Fitting an antibody to a helical face of a RiboL-PSP-HEPN protein

On the helical face of this RiboL-PSP-HEPN domain-containing protein from Acidihalobacter aeolianus, nonpolar side chains lie beside charges of both signs. A binder must cover the oily surface while compensating any charged group that it shields from water. The structures and changes in binding described here all come from computation, not experiment.

The target sequence is MAVQGADQLKTFLSGWAALEILIAKAFKRYEQEFLSPFTQIGQESMRERFLARIKDVMKDKYRLSDKFVAVSAVLFRDASREDFQRDYQTFRDLKERRDSISHGDPFEENSLPIQQVDALLRKYCLAYIATQST

The starting antibody Fv is VH: QVQLQESGAEVMKPGASVKISCKATGYSSYFSRDEWMKQRPGGGLEYIGEIYLGTGTRYYNEKFKGKATFTADTSSNTAYMQLSSLTSEDSAVYYCARTQFFTTYWGQGTTLTVSS VL: DIELTQSPATLSVTPGDSVSLSCRASQSIGSDVHWYQQKSHEPPRLLIKYTFELASGIPSRFSGSGSGTDFTLSINSVETEDFGMYFCGQTFKSPETFGGGTKLEIK

Numbering is sequential along each chain. H: and L: mark the antibody's heavy and light chains, and unprefixed residues belong to the target. Each round modifies the parent sequence, the best design so far.

Round 1 introduces H:p.Thr57Val in CDR-H2, which is predicted to boost binding. Threonine rests against Phe84 and Tyr88; valine keeps both and adds Val69, while H:Phe101 loses Phe50 elsewhere. Exchanging a hydroxyl for a methyl probably suits this nonpolar patch without adding bulk. The edit enters the parent sequence.

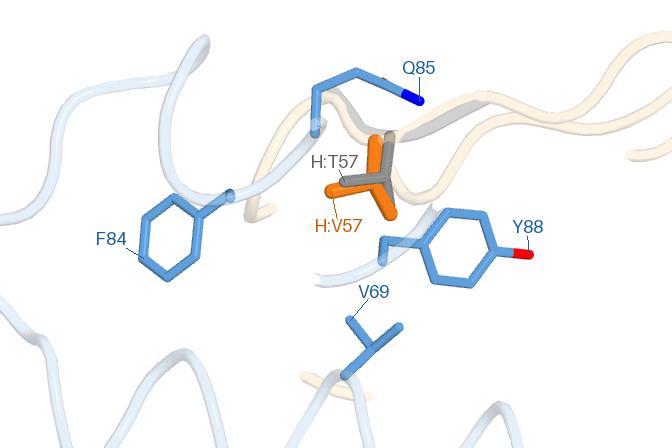
H:p.Thr57Val is shown with Val69, Phe84, Gln85 and Tyr88, with the old side chain gray, the new one orange and target residues blue. Throughout, dashed lines are the polar contacts of just the one model drawn; the discussion ignores those that don't recur across predictions.

With H:p.Thr55Asn in the same loop, predicted affinity falls. The parent's threonine touches Val69 and Phe84, but asparagine reaches only Phe84, and light-chain contacts also change. A polar amide may cover this patch less well than a methyl-bearing branch, and threonine stays.

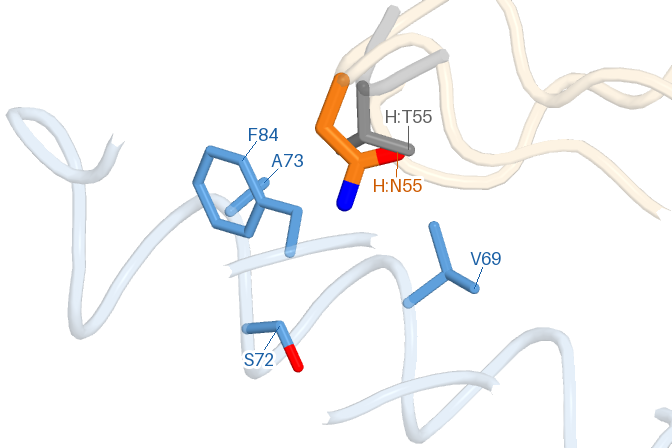
H:p.Thr55Asn is shown with Val69, Ser72, Ala73 and Phe84.

H:p.Tyr52Phe, also in CDR-H2, is predicted to be very harmful. Tyrosine hydrogen-bonds to Asp66 and lies against Asp66, Val69 and Tyr88, whereas the variant has no reliable placement on the target. Only the hydroxyl is removed, suggesting that the acid needs a hydrogen-bond donor here.

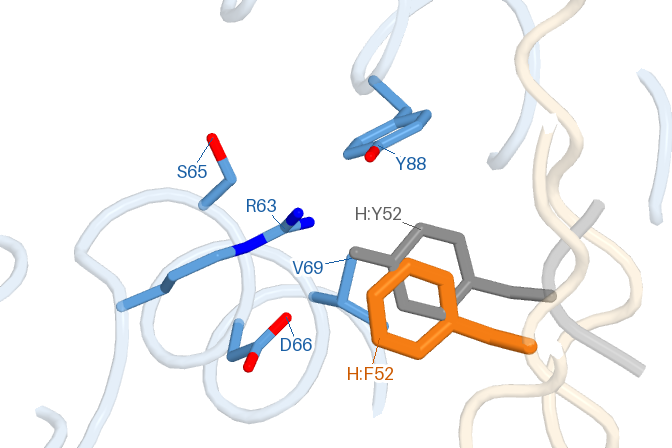
H:p.Tyr52Phe is shown with Arg63, Ser65, Asp66, Val69 and Tyr88.

In round 4, the CDR-H3 edit H:p.Phe101Gln greatly underperforms in silico. The parent's ring leans on Phe38, and with glutamine the binding mode becomes uncertain. An amide is presumably a poor substitute for a broad nonpolar face.

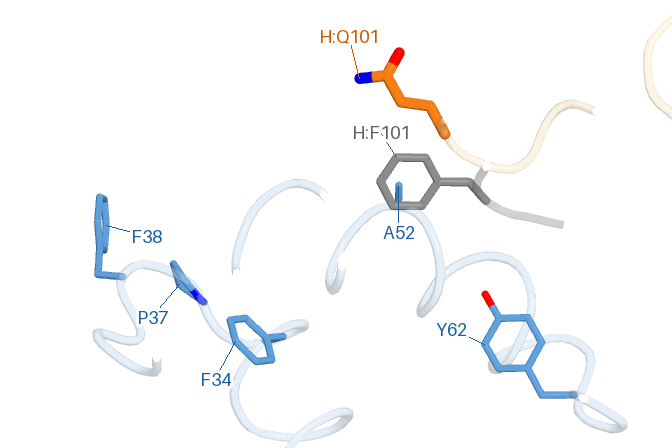
H:p.Phe101Gln is shown with Phe34, Pro37, Phe38, Ala52 and Tyr62.

H:p.Arg33Glu reverses a charge in CDR-H1, and predicted affinity falls steeply. Arginine forms a salt bridge with Asp66 while lying against the like-charged Arg63. Glutamate might seem a better neighbor for Arg63, but it would probably repel Asp66, and no convincing complex emerges.

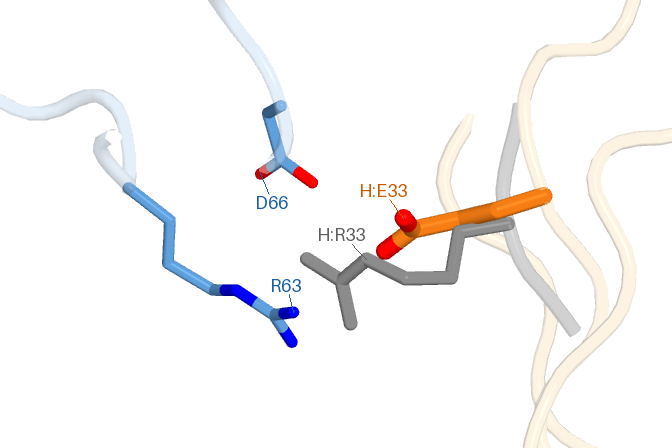
H:p.Arg33Glu, overlaid on the parent's pose, is shown with Arg63 and Asp66.

At the same position, H:p.Arg33Tyr is predicted to diminish binding. Tyrosine keeps the contact with Arg63 but gives up the salt bridge, and H:Phe31 now touches Asp66. Packing seems to replace only part of what arginine supplies, so arginine remains.

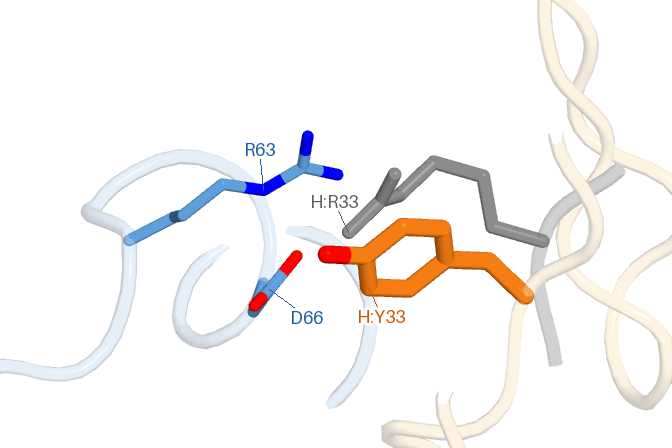
H:p.Arg33Tyr is shown with Arg63 and Asp66.

Round 7 tests H:p.Tyr59Gly in CDR-H2, and the variant underperforms in silico. Tyrosine lies against Arg92, as aromatic rings often do with arginine, while glycine makes no lasting contact. A new contact between H:Thr55 and Ala73 apparently fails to compensate.

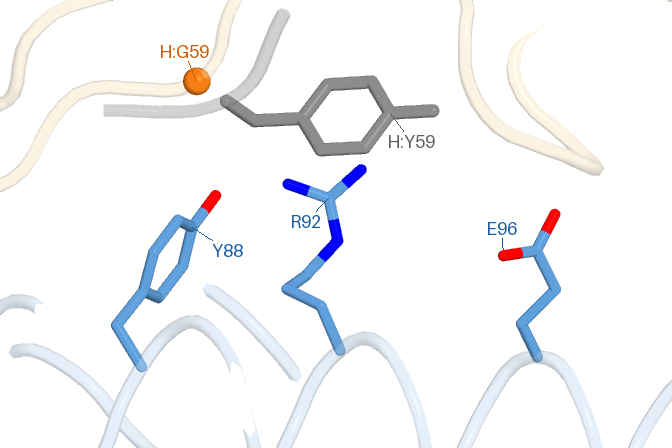
H:p.Tyr59Gly is shown with Tyr88, Arg92 and Glu96.

Combining H:p.Arg33Tyr + H:p.Tyr52Ile is predicted to diminish binding severely. Neither new side chain can reproduce the parent's salt bridge and hydrogen bond to Asp66, and the complex is poorly defined. H:p.Arg33Tyr alone does less damage, which implicates the added loss of H:Tyr52.

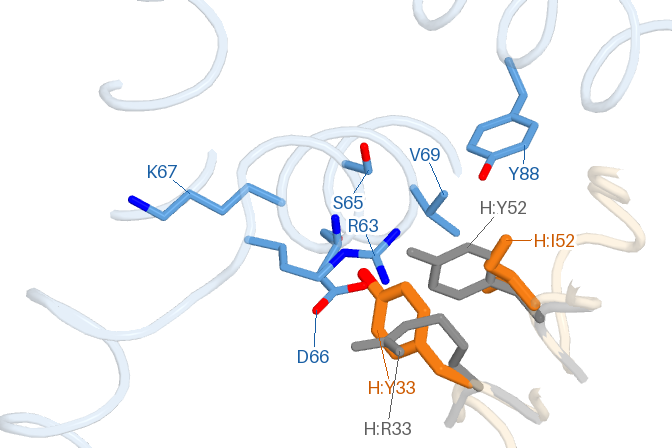
H:p.Arg33Tyr + H:p.Tyr52Ile, overlaid on the parent's pose, is shown with Arg63, Ser65, Asp66, Lys67, Val69 and Tyr88.

Predicted affinity falls sharply with H:p.Arg33Gly. Glycine offers neither charge for Asp66 nor surface for Arg63, and no dependable pose remains. Merely removing the like charge beside Arg63 evidently does not pay.

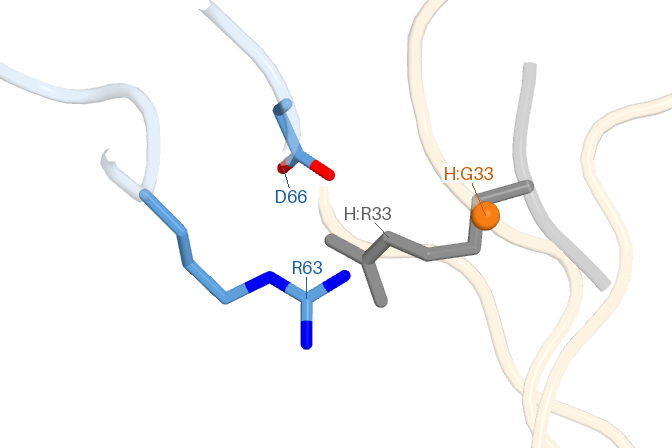
H:p.Arg33Gly is shown with Arg63 and Asp66.

In round 10, H:p.Val57Leu is predicted to be highly harmful. Valine fits against Val69, Phe84 and Tyr88, but the leucine variant cannot be placed with confidence. Since threonine is accommodated and valine preferred, the space probably calls for a small, beta-branched side chain.

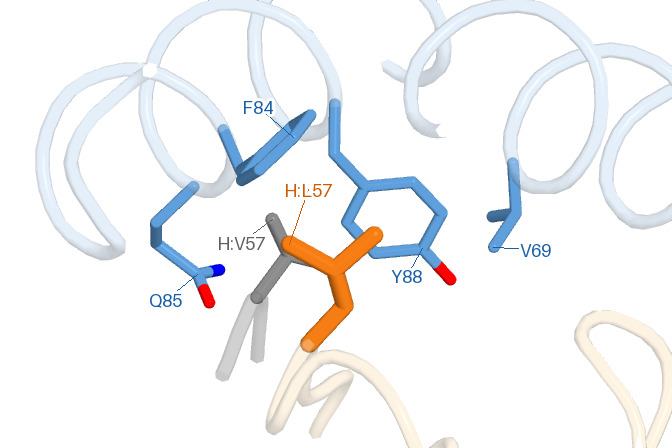
H:p.Val57Leu is shown with Val69, Phe84, Gln85 and Tyr88.

H:p.Phe102Leu, in CDR-H3, outperforms the parent sequence in silico and is carried forward. Phenylalanine touches the target's Val57, Met58 and Tyr62, while leucine meets Lys61 and Tyr62. Elsewhere, the L:Gln27 hydrogen bond to His103 and the L:Lys93 salt bridge to Asp105 disappear. The smaller side chain may settle more easily, but the contacts do not explain the gain.

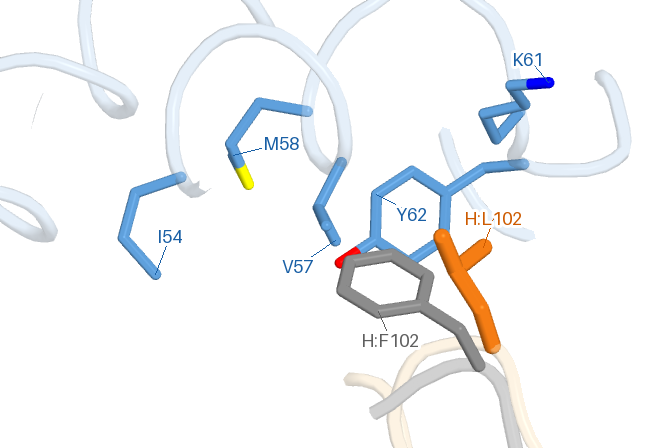
H:p.Phe102Leu is shown with the target's Ile54, Val57, Met58, Lys61 and Tyr62.

The CDR-L3 edit L:p.Ser94Glu is predicted to be harmless, leaving binding about level. Serine's hydrogen bond to Arg92 gives way to salt bridges with Arg63 and Arg92. The pose shifts, bringing the H:Thr55 backbone into a hydrogen bond with Arg81 and L:Lys93 against His103. The cost of desolvating another acid may cancel these gains, and the parent keeps serine.

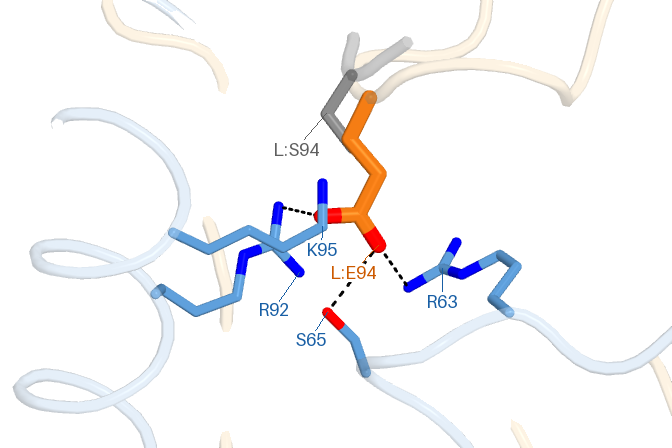
L:p.Ser94Glu, with the old binder overlaid on the new pose, is shown with Arg63, Ser65, Arg92 and Lys95.

Round 13 pairs H:p.Tyr52Val + H:p.Tyr59Trp, and the variant underperforms by a wide margin in silico. In the current parent, H:Tyr52 hydrogen-bonds to Arg63 and Ser65 as well as Asp66, and H:Tyr59 covers Arg92. The variant finds no trustworthy arrangement. Losing the H:Tyr52 hydroxyl could suffice to explain this, so tryptophan cannot be judged separately.

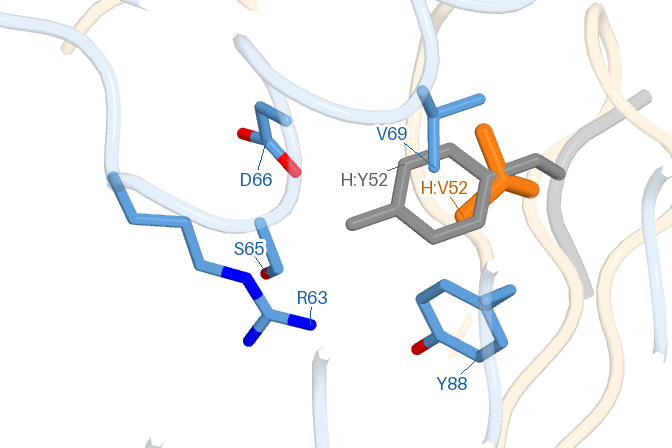
H:p.Tyr52Val, overlaid on the parent's pose, is shown with Arg63, Ser65, Asp66, Val69 and Tyr88.

With H:p.Tyr30Thr + H:p.Tyr52Glu, predicted affinity again falls far. H:Tyr30, in CDR-H1, covers Ala70, Ala73 and Val74 in the parent. Threonine would offer less surface, and glutamate would replace the donor to Asp66 with another acid. The pose is unresolved, and either edit could be responsible.

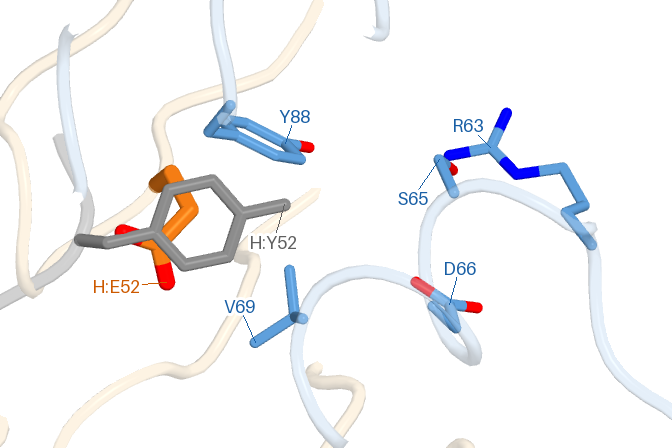
H:p.Tyr52Glu is shown with Arg63, Ser65, Asp66, Val69 and Tyr88.

On its own, H:p.Tyr30Lys is predicted to diminish binding greatly. Lysine brings a flexible, charged chain where a ring lay over Ala70, Ala73 and Val74, and the model gives no secure binding mode. These small nonpolar residues probably favor a broad, uncharged cover.

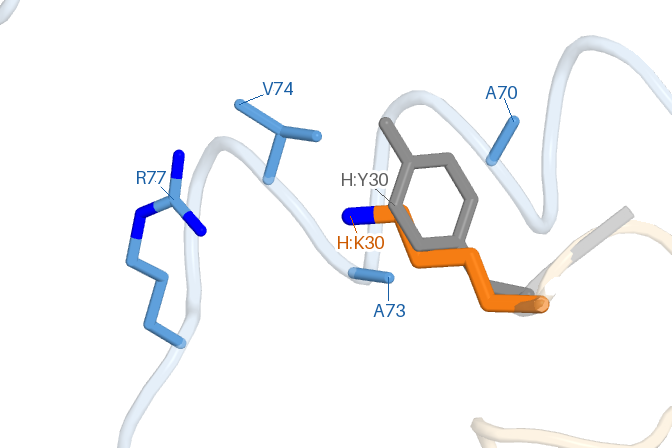
H:p.Tyr30Lys, overlaid on the parent's pose, is shown with Ala70, Ala73, Val74 and Arg77.

Round 16 joins H:p.Arg58Thr + H:p.Gln100Ser, in CDR-H2 and CDR-H3, and the pair is predicted to be helpful. Threonine preserves arginine's backbone hydrogen bond to Gln85 and adds side-chain hydrogen bonding to it. Neither glutamine nor serine at H:100 makes sustained target contact. The pose shifts: H:Phe31 gains Val74 but loses Phe27, H:Tyr30 leaves Ala73, and H:Leu102 leaves Lys61. The closer pairing with Gln85 may contribute, but neither edit is isolated. Both are kept.

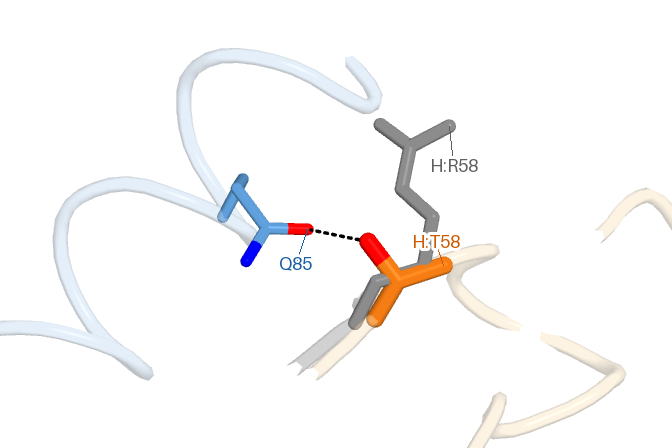
H:p.Arg58Thr is shown with Gln85.

The best design carries H:p.Thr57Val + H:p.Arg58Thr + H:p.Gln100Ser + H:p.Phe102Leu. It far outperforms the starting antibody in silico, although its modelled interface is only moderately certain.

Its sequence is VH: QVQLQESGAEVMKPGASVKISCKATGYSSYFSRDEWMKQRPGGGLEYIGEIYLGTGVTYYNEKFKGKATFTADTSSNTAYMQLSSLTSEDSAVYYCARTSFLTTYWGQGTTLTVSS VL: DIELTQSPATLSVTPGDSVSLSCRASQSIGSDVHWYQQKSHEPPRLLIKYTFELASGIPSRFSGSGSGTDFTLSINSVETEDFGMYFCGQTFKSPETFGGGTKLEIK

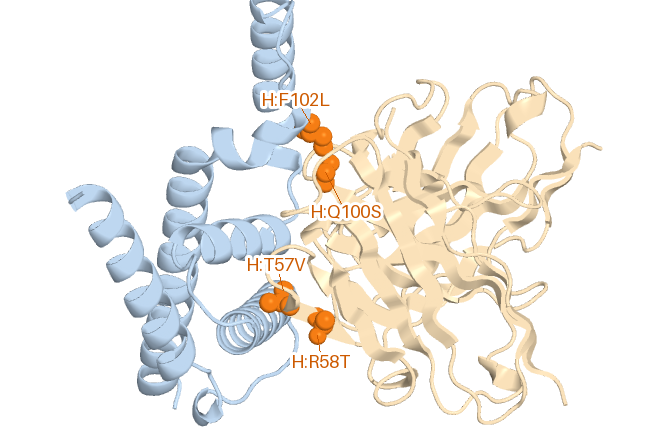
The final complex is shown with the target pale blue, the binder pale orange and the side chains that differ from the start as orange spheres.

The predictions favor a binder that meets Asp66 with both the positive charge of H:Arg33 and the hydroxyl of H:Tyr52. Nearby, H:Glu50 pairs with Arg63 and Arg92, and L:Glu96 with Arg63, though neither acid is varied here. An extra acid at L:94 brings no predicted advantage, while a ring at H:59 is preferred to glycine beside Arg92.

On the nonpolar surface, they favor compact, branched H:Thr55 and H:Val57 around Val69, Phe84 and Tyr88. Aromatic rings are preferred at H:30 and H:101, although their partners vary between models, and leucine at H:102, which ends up against Ile54 and Met58. H:Thr58 beside Gln85 is supported only together with H:Ser100. The changes to avoid are depriving Asp66 of either partner, enlarging H:57 to leucine, and placing amides or charges where the binder covers nonpolar surface.